# Reading a nanobody interface on a DUF2470 domain, one mutation at a time

Target, a DUF2470 domain-containing protein from Gordonia: MPGHEPNSPFADEVVAGVLAHMNGDHADDSLVICKALGDRPDATAAVMTGFDDRVAIFDVTVPEGVVEMRFDWDRPIKDRTDVRMAVVAMFRDAQARLGITPA

Starting nanobody: QVQLVESGGGLVQVGGSLRLSCVVSGSIYSLGIMGWYRQAPGKRREMVADIFGPDDIDYAGSVKGRFTISRDNAKKTSYLQMNNVKPEDTGVYYCRLLSYGDYWGQGTQVTVSS

A model of the two together, with the target as the first chain:
Amino acid sequence: MPGHEPNSPFADEVVAGVLAHMNGDHADDSLVICKALGDRPDATAAVMTGFDDRVAIFDVTVPEGVVEMRFDWDRPIKDRTDVRMAVVAMFRDAQARLGITPA
Amino acid sequence: QVQLVESGGGLVQVGGSLRLSCVVSGSIYSLGIMGWYRQAPGKRREMVADIFGPDDIDYAGSVKGRFTISRDNAKKTSYLQMNNVKPEDTGVYYCRLLSYGDYWGQGTQVTVSS
Repeated sequence: MPGHEPNSPFADEVVAGVLAHMNGDHADDSLVICKALGDRPDATAAVMTGFDDRVAIFDVTVPEGVVEMRFDWDRPIKDRTDVRMAVVAMFRDAQARLGITPA
Repeated sequence: QVQLVESGGGLVQVGGSLRLSCVVSGSIYSLGIMGWYRQAPGKRREMVADIFGPDDIDYAGSVKGRFTISRDNAKKTSYLQMNNVKPEDTGVYYCRLLSYGDYWGQGTQVTVSS
């Protein structure tokens, strides 16, 4: 089961849908998250590989190879609506740390 | 500054079709939830549909099977395809983006006539 953490409360299809969305249309946003929250401005790519009720998980390409990064959600999440909001919140936090805000 | 501009509203006959568009403008298109809401005269604004990703779509029960929401992230655009419209679909339709902030369009009128 790709991207599903062993003890995640989320159904496989929910996890797969979020991963497909993030990696299909928002890979650059994942990179922003990982550069900021992982303190790796030298990262060149990021792929969301999974999540559970506590963390989002990424594989991040850096000069020395691919490293796994895990970041806590801003609060525990329990359902699909929470995941959507938690991803948005994580991105907002990353933008703030890098000094990037919508004009 | 994020701004949402709806288009495509107008008069449509019962049983007909109409396609609404919402273009997000501003500096950065951010990760977010695109939605369509509507308000009929004398009623509260209600959710019609929203979309996060291709497999993460919700519809109000009253429009399921008749309306389809989609998004084109390259164009920063959300679409609401309204098929087999009914008199109760009449109202002002609002686009919503929930992203860095919570943004709403000004609304576009849809009037279903018999």

Residues are numbered sequentially along each chain shown, not by an antibody scheme. Every structure here is modelled, and every effect on binding is a computational judgement, drawn from how a structure prediction model rated the interface; nothing was measured in a lab.

## The site

The nanobody sits on helices of the target, beside a loop near its C-terminal end. Three features matter. There is a greasy patch built from the target's Met22, Val87, Val88 and Phe91. There is a positive patch at Arg80 and Arg84, with Arg92 further along. And there is the loop itself, Ile100 to Ala103.

In the starting model, the binder's Asp50, Asp56 and Asp58 form salt bridges in the positive patch. Its Phe52 lies against His21, Arg84 and Val87, while Tyr100 reaches Arg92 and Pro102. The template is always the best design so far, and a mutation joins it only if binding is predicted to improve.

## The first loop and the tip of the third

Problem: Should I prioritize tyrosine 29 to phenylalanine together with glycine 32 to tryptophan, both in CDR1, when choosing which binders to make?

Solution: Yes, prioritize the pair; predicted binding rises by a large margin, and both mutations join the template. Residue 29 has no steady target contact before or after. Residue 32 changes completely: glycine only grazes Val88, whereas tryptophan covers the target's Met22, His26, Asp29, Val87, Val88 and Phe91. A broad aromatic ring probably suits this greasy patch, though the two mutations are not separated here.

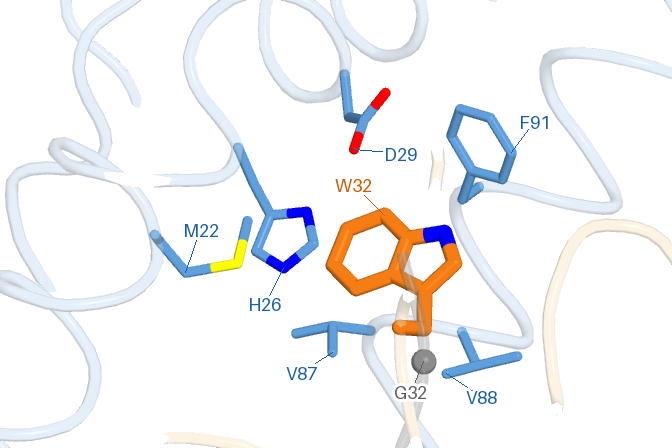
Glycine 32 to tryptophan, with the old side chain in gray, the new one in orange and target residues including Met22, Val87, Val88 and Phe91 in blue. These views use one predicted model apiece and draw its polar contacts as dashes; a bond that most other predictions lack is treated as absent in the text.

Problem: Characterise the effect of serine 99 to tyrosine plus tyrosine 100 to tryptophan, neighbours in CDR3, on binding to the target.

Solution: Unfavourable: predicted binding suffers badly, and the template stays as it was. There, the backbones of Ser99 and Tyr100 both hydrogen-bond to the target's Arg92, and the Tyr100 ring rests on Phe91, Gln95 and Pro102. With both mutations, the model no longer settles on a reliable placement. Two bulky rings side by side may crowd the loop, but this design cannot say which one matters.

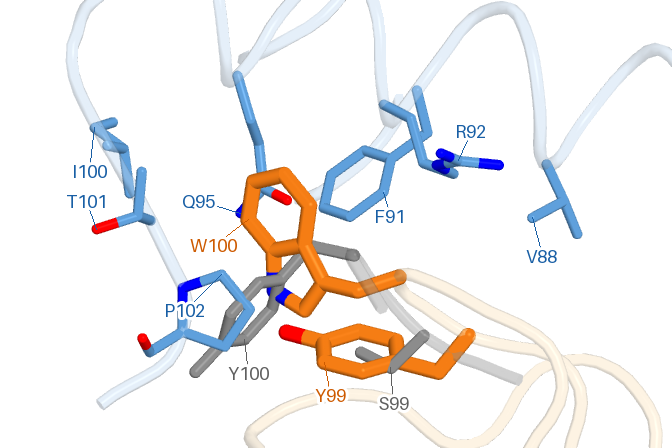
Serine 99 to tyrosine and tyrosine 100 to tryptophan, near the target's Phe91, Arg92, Gln95 and Pro102.

## The second and third loops

Problem: What is the expected binding outcome of phenylalanine 52 to serine, in CDR2, relative to the template?

Solution: Likely much impaired; the template is kept. Phe52 lies against the target's His21, Arg84 and Val87, and its backbone hydrogen-bonds to His21. With serine, the model finds no dependable arrangement of the complex. Serine is small and polar, so it probably cannot replace the contact surface of the lost ring.

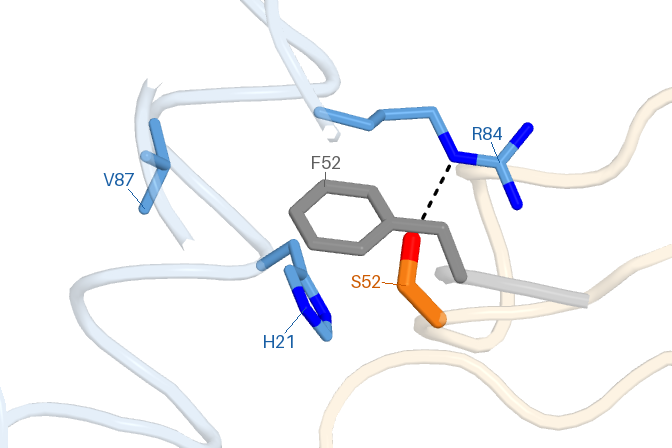
Phenylalanine 52 to serine, facing the target's His21, Arg84 and Val87.

Problem: When comparing with the template, does the tyrosine 100 to phenylalanine version, altered at the tip of CDR3, have improved binding to the target?

Solution: No, predicted binding has declined sharply, so Tyr100 stays. Phenylalanine keeps the backbone hydrogen bond to Arg92 and the contact with Gln95, but loses those with Phe91 and Pro102. Nearby, the binder's Asp102 loses its salt bridge with Arg92, although Leu98 now touches that arginine. The mutation removes only a hydroxyl, which suggests that a polar group on this ring helps hold the local arrangement.

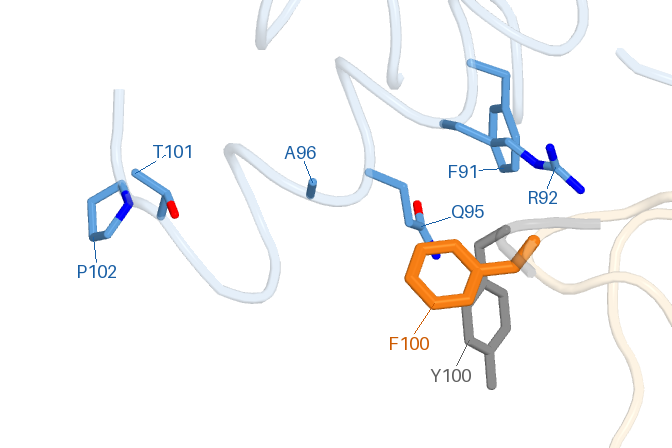
Tyrosine 100 to phenylalanine, beside the target's Phe91, Arg92, Gln95 and Pro102.

Problem: Rate proline 54 to alanine, in CDR2: helps, hurts, or neutral?

Solution: Helps, by prediction, and alanine 54 enters the template. Pro54 makes only a glancing contact with the target's His21, and Ala54 makes no steady contact at all. The listed contacts therefore don't explain the gain. The safest reading is that proline was not needed here.

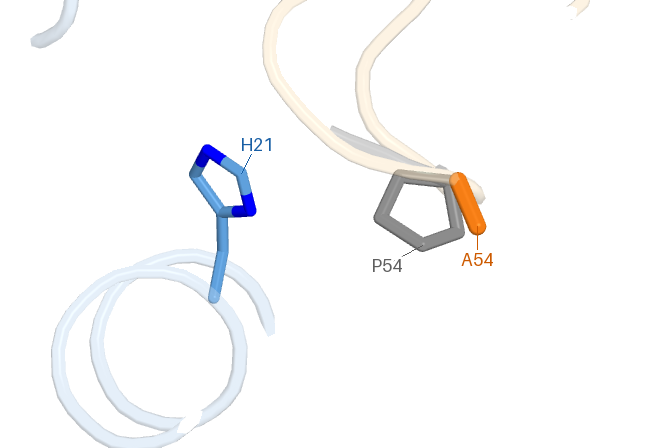
Proline 54 to alanine, near the target's His21.

Problem: Should I prioritize tyrosine 103 to tryptophan, near the end of CDR3, when choosing which binders to make?

Solution: No, deprioritize it; predicted binding falls steeply, and the template is unchanged. Tyr103 brushes the target's Pro102, and tryptophan makes fuller contact with it. The binder's Trp32 also gains a hydrogen bond to Asp29. Against that, the neighbouring Asp102 loses its salt bridge with Arg92. The larger ring may cost more by disturbing that charge pair than it gains at the proline.

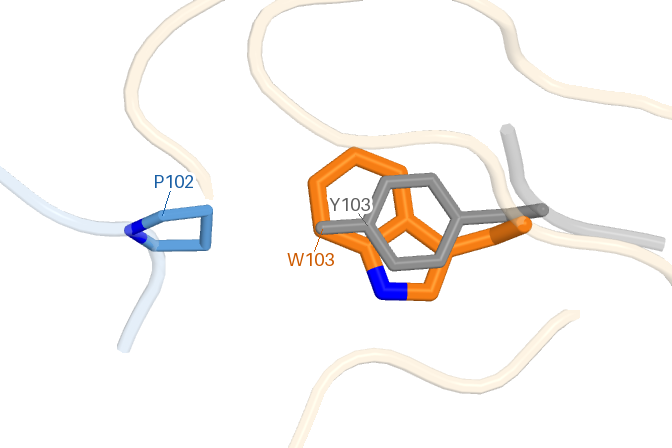
Tyrosine 103 to tryptophan, next to the target's Pro102.

## The first loop again, and the tip of the third

Problem: Characterise the effect of tryptophan 32 to glycine, in CDR1, on binding to the target.

Solution: Unfavourable: predicted binding suffers severely, and Trp32 stays in the template. This mutation undoes one half of the opening pair while leaving Phe29 in place. Glycine has no side chain to cover Met22, His26, Asp29, Val87, Val88 and Phe91, and the modelled complex loses its reliable placement. The tryptophan therefore appears essential in this template, while the contribution of Phe29 remains unisolated.

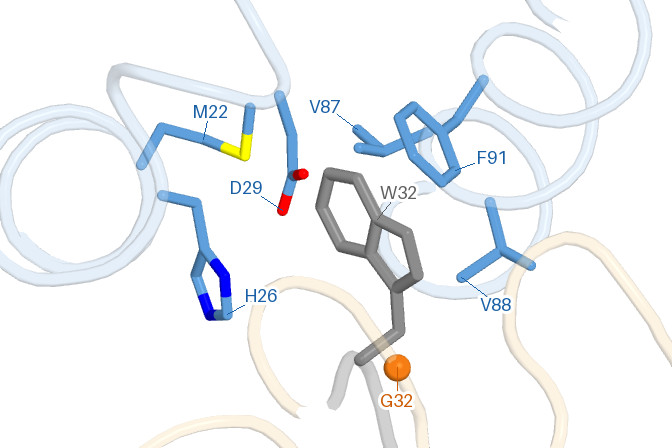
Tryptophan 32 to glycine, over the target's Met22, Val87, Val88 and Phe91.

Problem: What is the expected binding outcome of tyrosine 100 to phenylalanine relative to the template, now that residue 54 is alanine?

Solution: Likely much impaired again, so the template keeps Tyr100. This time phenylalanine still touches Gln95 and Pro102 and keeps its backbone hydrogen bond to Arg92, but contact with Phe91 is gone. Asp102 once more loses its salt bridge with Arg92. With those two losses shared by both backgrounds, the missing hydroxyl again looks like a plausible cause.

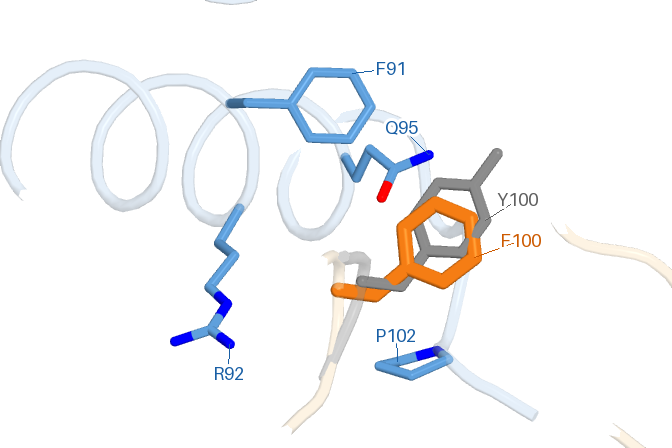
Tyrosine 100 to phenylalanine in the template with alanine 54, beside the target's Phe91, Arg92, Gln95 and Pro102.

Problem: When comparing with the template, does the serine 99 to tryptophan version, altered in CDR3, have improved binding to the target?

Solution: No, predicted binding has declined sharply, and Ser99 is retained. Serine's recorded contact is made by its backbone, which hydrogen-bonds to the target's Arg92. With tryptophan, the model cannot place the complex with confidence. A small residue probably lets the chain come close to Arg92, where a bulky one gets in the way.

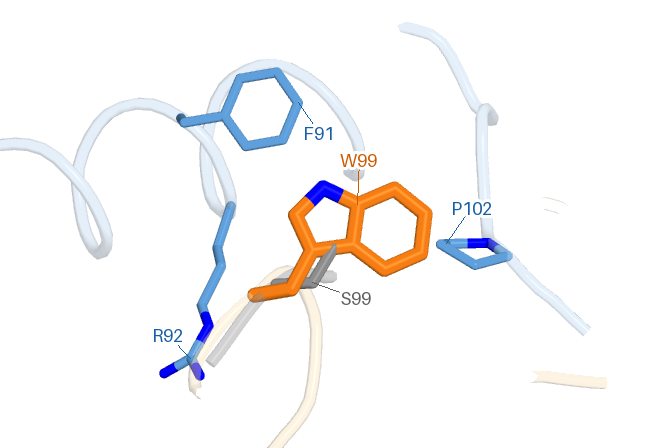
Serine 99 to tryptophan, near the target's Phe91, Arg92 and Pro102.

Problem: Rate tryptophan 32 to lysine, in CDR1: helps, hurts, or neutral?

Solution: Hurts, and by a wide predicted margin; the template is untouched. Lysine is long and positively charged, and the target's Asp29 is close by. Even so, the model gives no trustworthy pose. One acidic neighbour probably can't make up for setting a charge among Met22, Val87, Val88 and Phe91, where the aromatic ring had been.

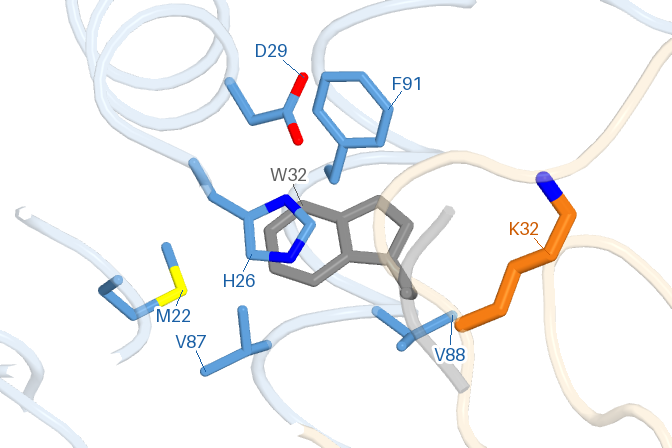
Tryptophan 32 to lysine, among the target's Met22, Asp29, Val87, Val88 and Phe91.

Problem: Should I prioritize tyrosine 100 to tryptophan, on its own at the tip of CDR3, when choosing which binders to make?

Solution: No particular reason; predicted binding is about the same, and the template keeps tyrosine. Tryptophan still touches Phe91, Gln95 and Pro102 and adds Thr101, though the backbone hydrogen bond to Arg92 is no longer seen. Unlike phenylalanine, it carries a polar N-H on a large ring, which may be why it is tolerated. It also suggests that serine 99 to tyrosine was the more damaging half of the earlier pair.

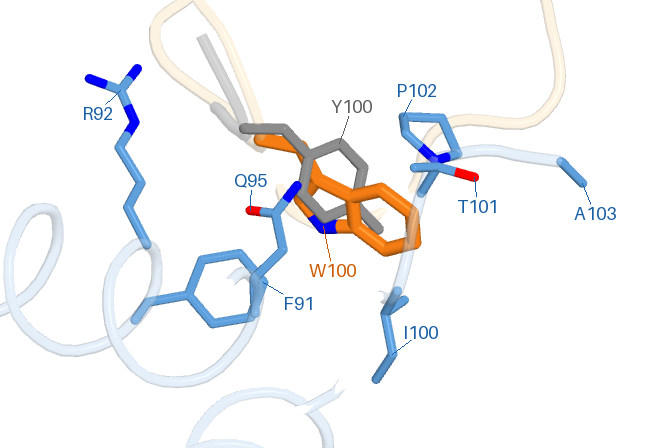
Tyrosine 100 to tryptophan, against the target's Phe91, Gln95, Thr101 and Pro102.

## The second loop, His21 and the arginines

Problem: Characterise the effect of glycine 53 to tyrosine, in CDR2, on binding to the target.

Solution: Unfavourable: predicted binding suffers greatly, and Gly53 stays. Glycine just grazes the target's His21. Tyrosine brings a large side chain to that tight spot, and the complex is no longer modelled with confidence. Lack of room is the likely reason.

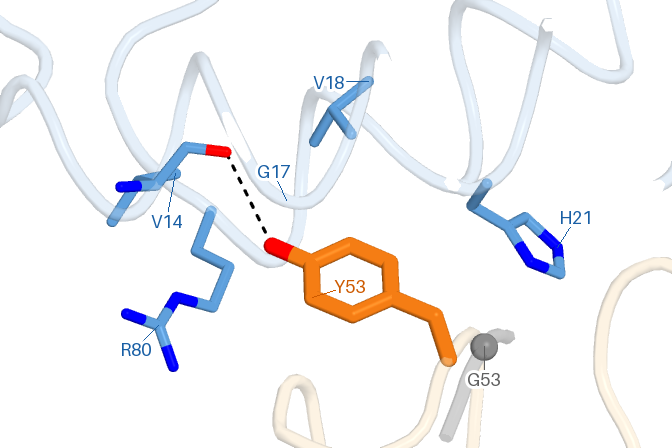
Glycine 53 to tyrosine, near the target's Val18, His21 and Arg80.

Problem: What is the expected binding outcome of phenylalanine 52 to tryptophan, in CDR2, relative to the template?

Solution: Likely much impaired, so phenylalanine remains. On contacts alone this is surprising: tryptophan touches Val18 and Met22 as well as His21 and Arg84, and adds a side-chain hydrogen bond to His21 beside the backbone one. The only recorded loss is Tyr100's contact with Phe91. The larger ring may shift the binder slightly, but the contacts don't settle it.

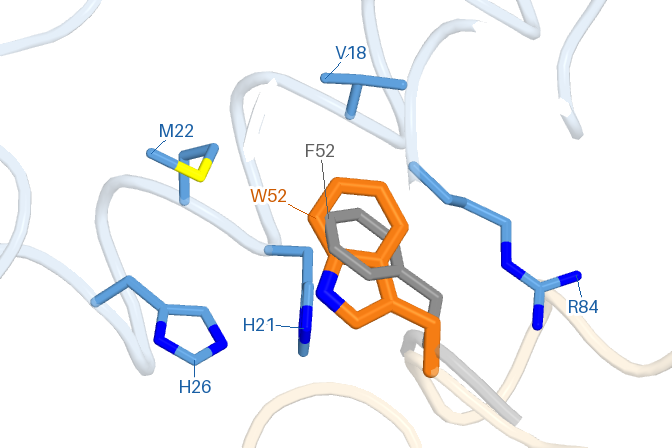
Phenylalanine 52 to tryptophan, facing the target's Val18, His21, Met22 and Arg84.

Problem: When comparing with the template, does the isoleucine 57 to asparagine version, altered in CDR2, have improved binding to the target?

Solution: Yes, predicted binding has improved, and asparagine 57 joins the template. The direct contact is slight either way: isoleucine skims Arg84, and asparagine skims Arg80. Elsewhere, the binder's framework Asn73 gains a hydrogen bond to Asp25. A polar side chain probably sits more comfortably than a greasy one beside these charged arginines.

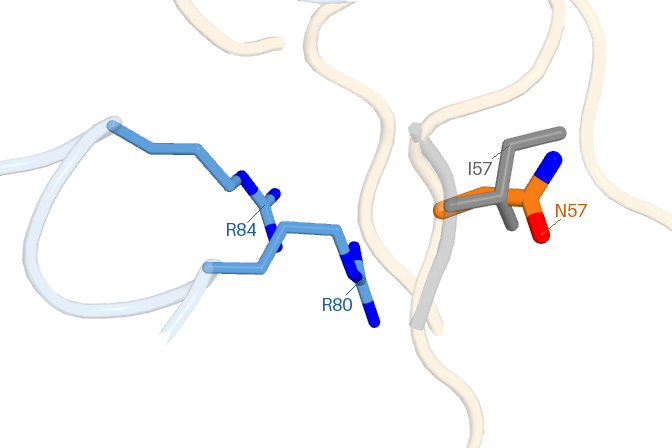
Isoleucine 57 to asparagine, beside the target's Arg80 and Arg84.

Problem: Rate aspartate 50 to arginine, in CDR2: helps, hurts, or neutral?

Solution: Hurts, with a large predicted loss; Asp50 stays. Aspartate forms a salt bridge with the target's Arg84. Arginine reverses the charge, setting positive against positive, and the model loses its reliable placement. Repulsion is the likely explanation.

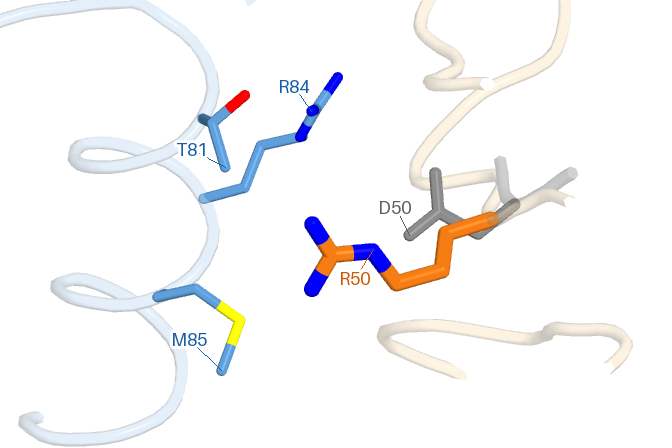
Aspartate 50 to arginine, facing the target's Arg84.

Problem: Should I prioritize isoleucine 51 to glutamate in CDR2 together with aspartate 102 to phenylalanine in CDR3 when choosing which binders to make?

Solution: No, deprioritize the pair; predicted binding falls steeply, and the template stands. Ile51 only skims the target's Arg84, while Asp102 holds a salt bridge with Arg92. Neither new residue is placed with confidence. Phenylalanine cannot form that salt bridge, which may contribute, but the two mutations were never tested apart.

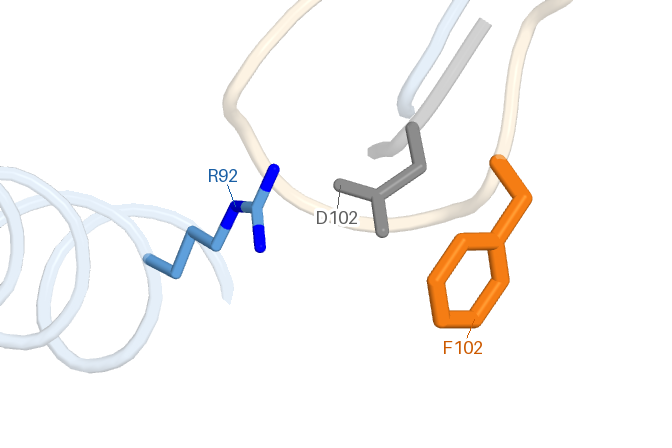
Aspartate 102 to phenylalanine, laid onto the earlier design's pose beside the target's Arg92.

## The best design and what this target wants

The best design carries four mutations from the start: tyrosine 29 to phenylalanine, glycine 32 to tryptophan, proline 54 to alanine and isoleucine 57 to asparagine. It is predicted to bind far better than the starting nanobody.

Best design: QVQLVESGGGLVQVGGSLRLSCVVSGSIFSLWIMGWYRQAPGKRREMVADIFGADDNDYAGSVKGRFTISRDNAKKTSYLQMNNVKPEDTGVYYCRLLSYGDYWGQGTQVTVSS

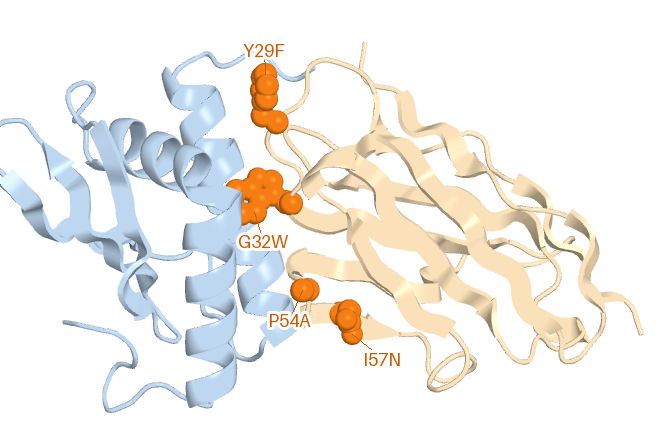
The whole modelled complex, target in pale blue and binder in pale orange, with the side chains that differ from the start as orange spheres.

The predictions favor a large aromatic at position 32, over the target's Met22, Val87, Val88 and Phe91; glycine and lysine both fail there. At position 52 they favor phenylalanine, with serine and tryptophan each much worse. At position 100, tyrosine and tryptophan score alike while phenylalanine falls far behind, so a large ring with a polar group looks best.

Acids suit the arginines. Asp50, Asp56 and Asp58 answer Arg80 and Arg84, and reversing the charge at 50 is costly in the model. Asp102 pairs with Arg92 and is worth keeping, though its only direct replacement came with a second mutation. Asparagine is preferred to isoleucine at 57.

Avoid bulk at Gly53 and Ser99, and be wary of enlarging Tyr103. Alanine is favored over proline at 54, for reasons the contacts don't show, and the value of phenylalanine 29 on its own remains open.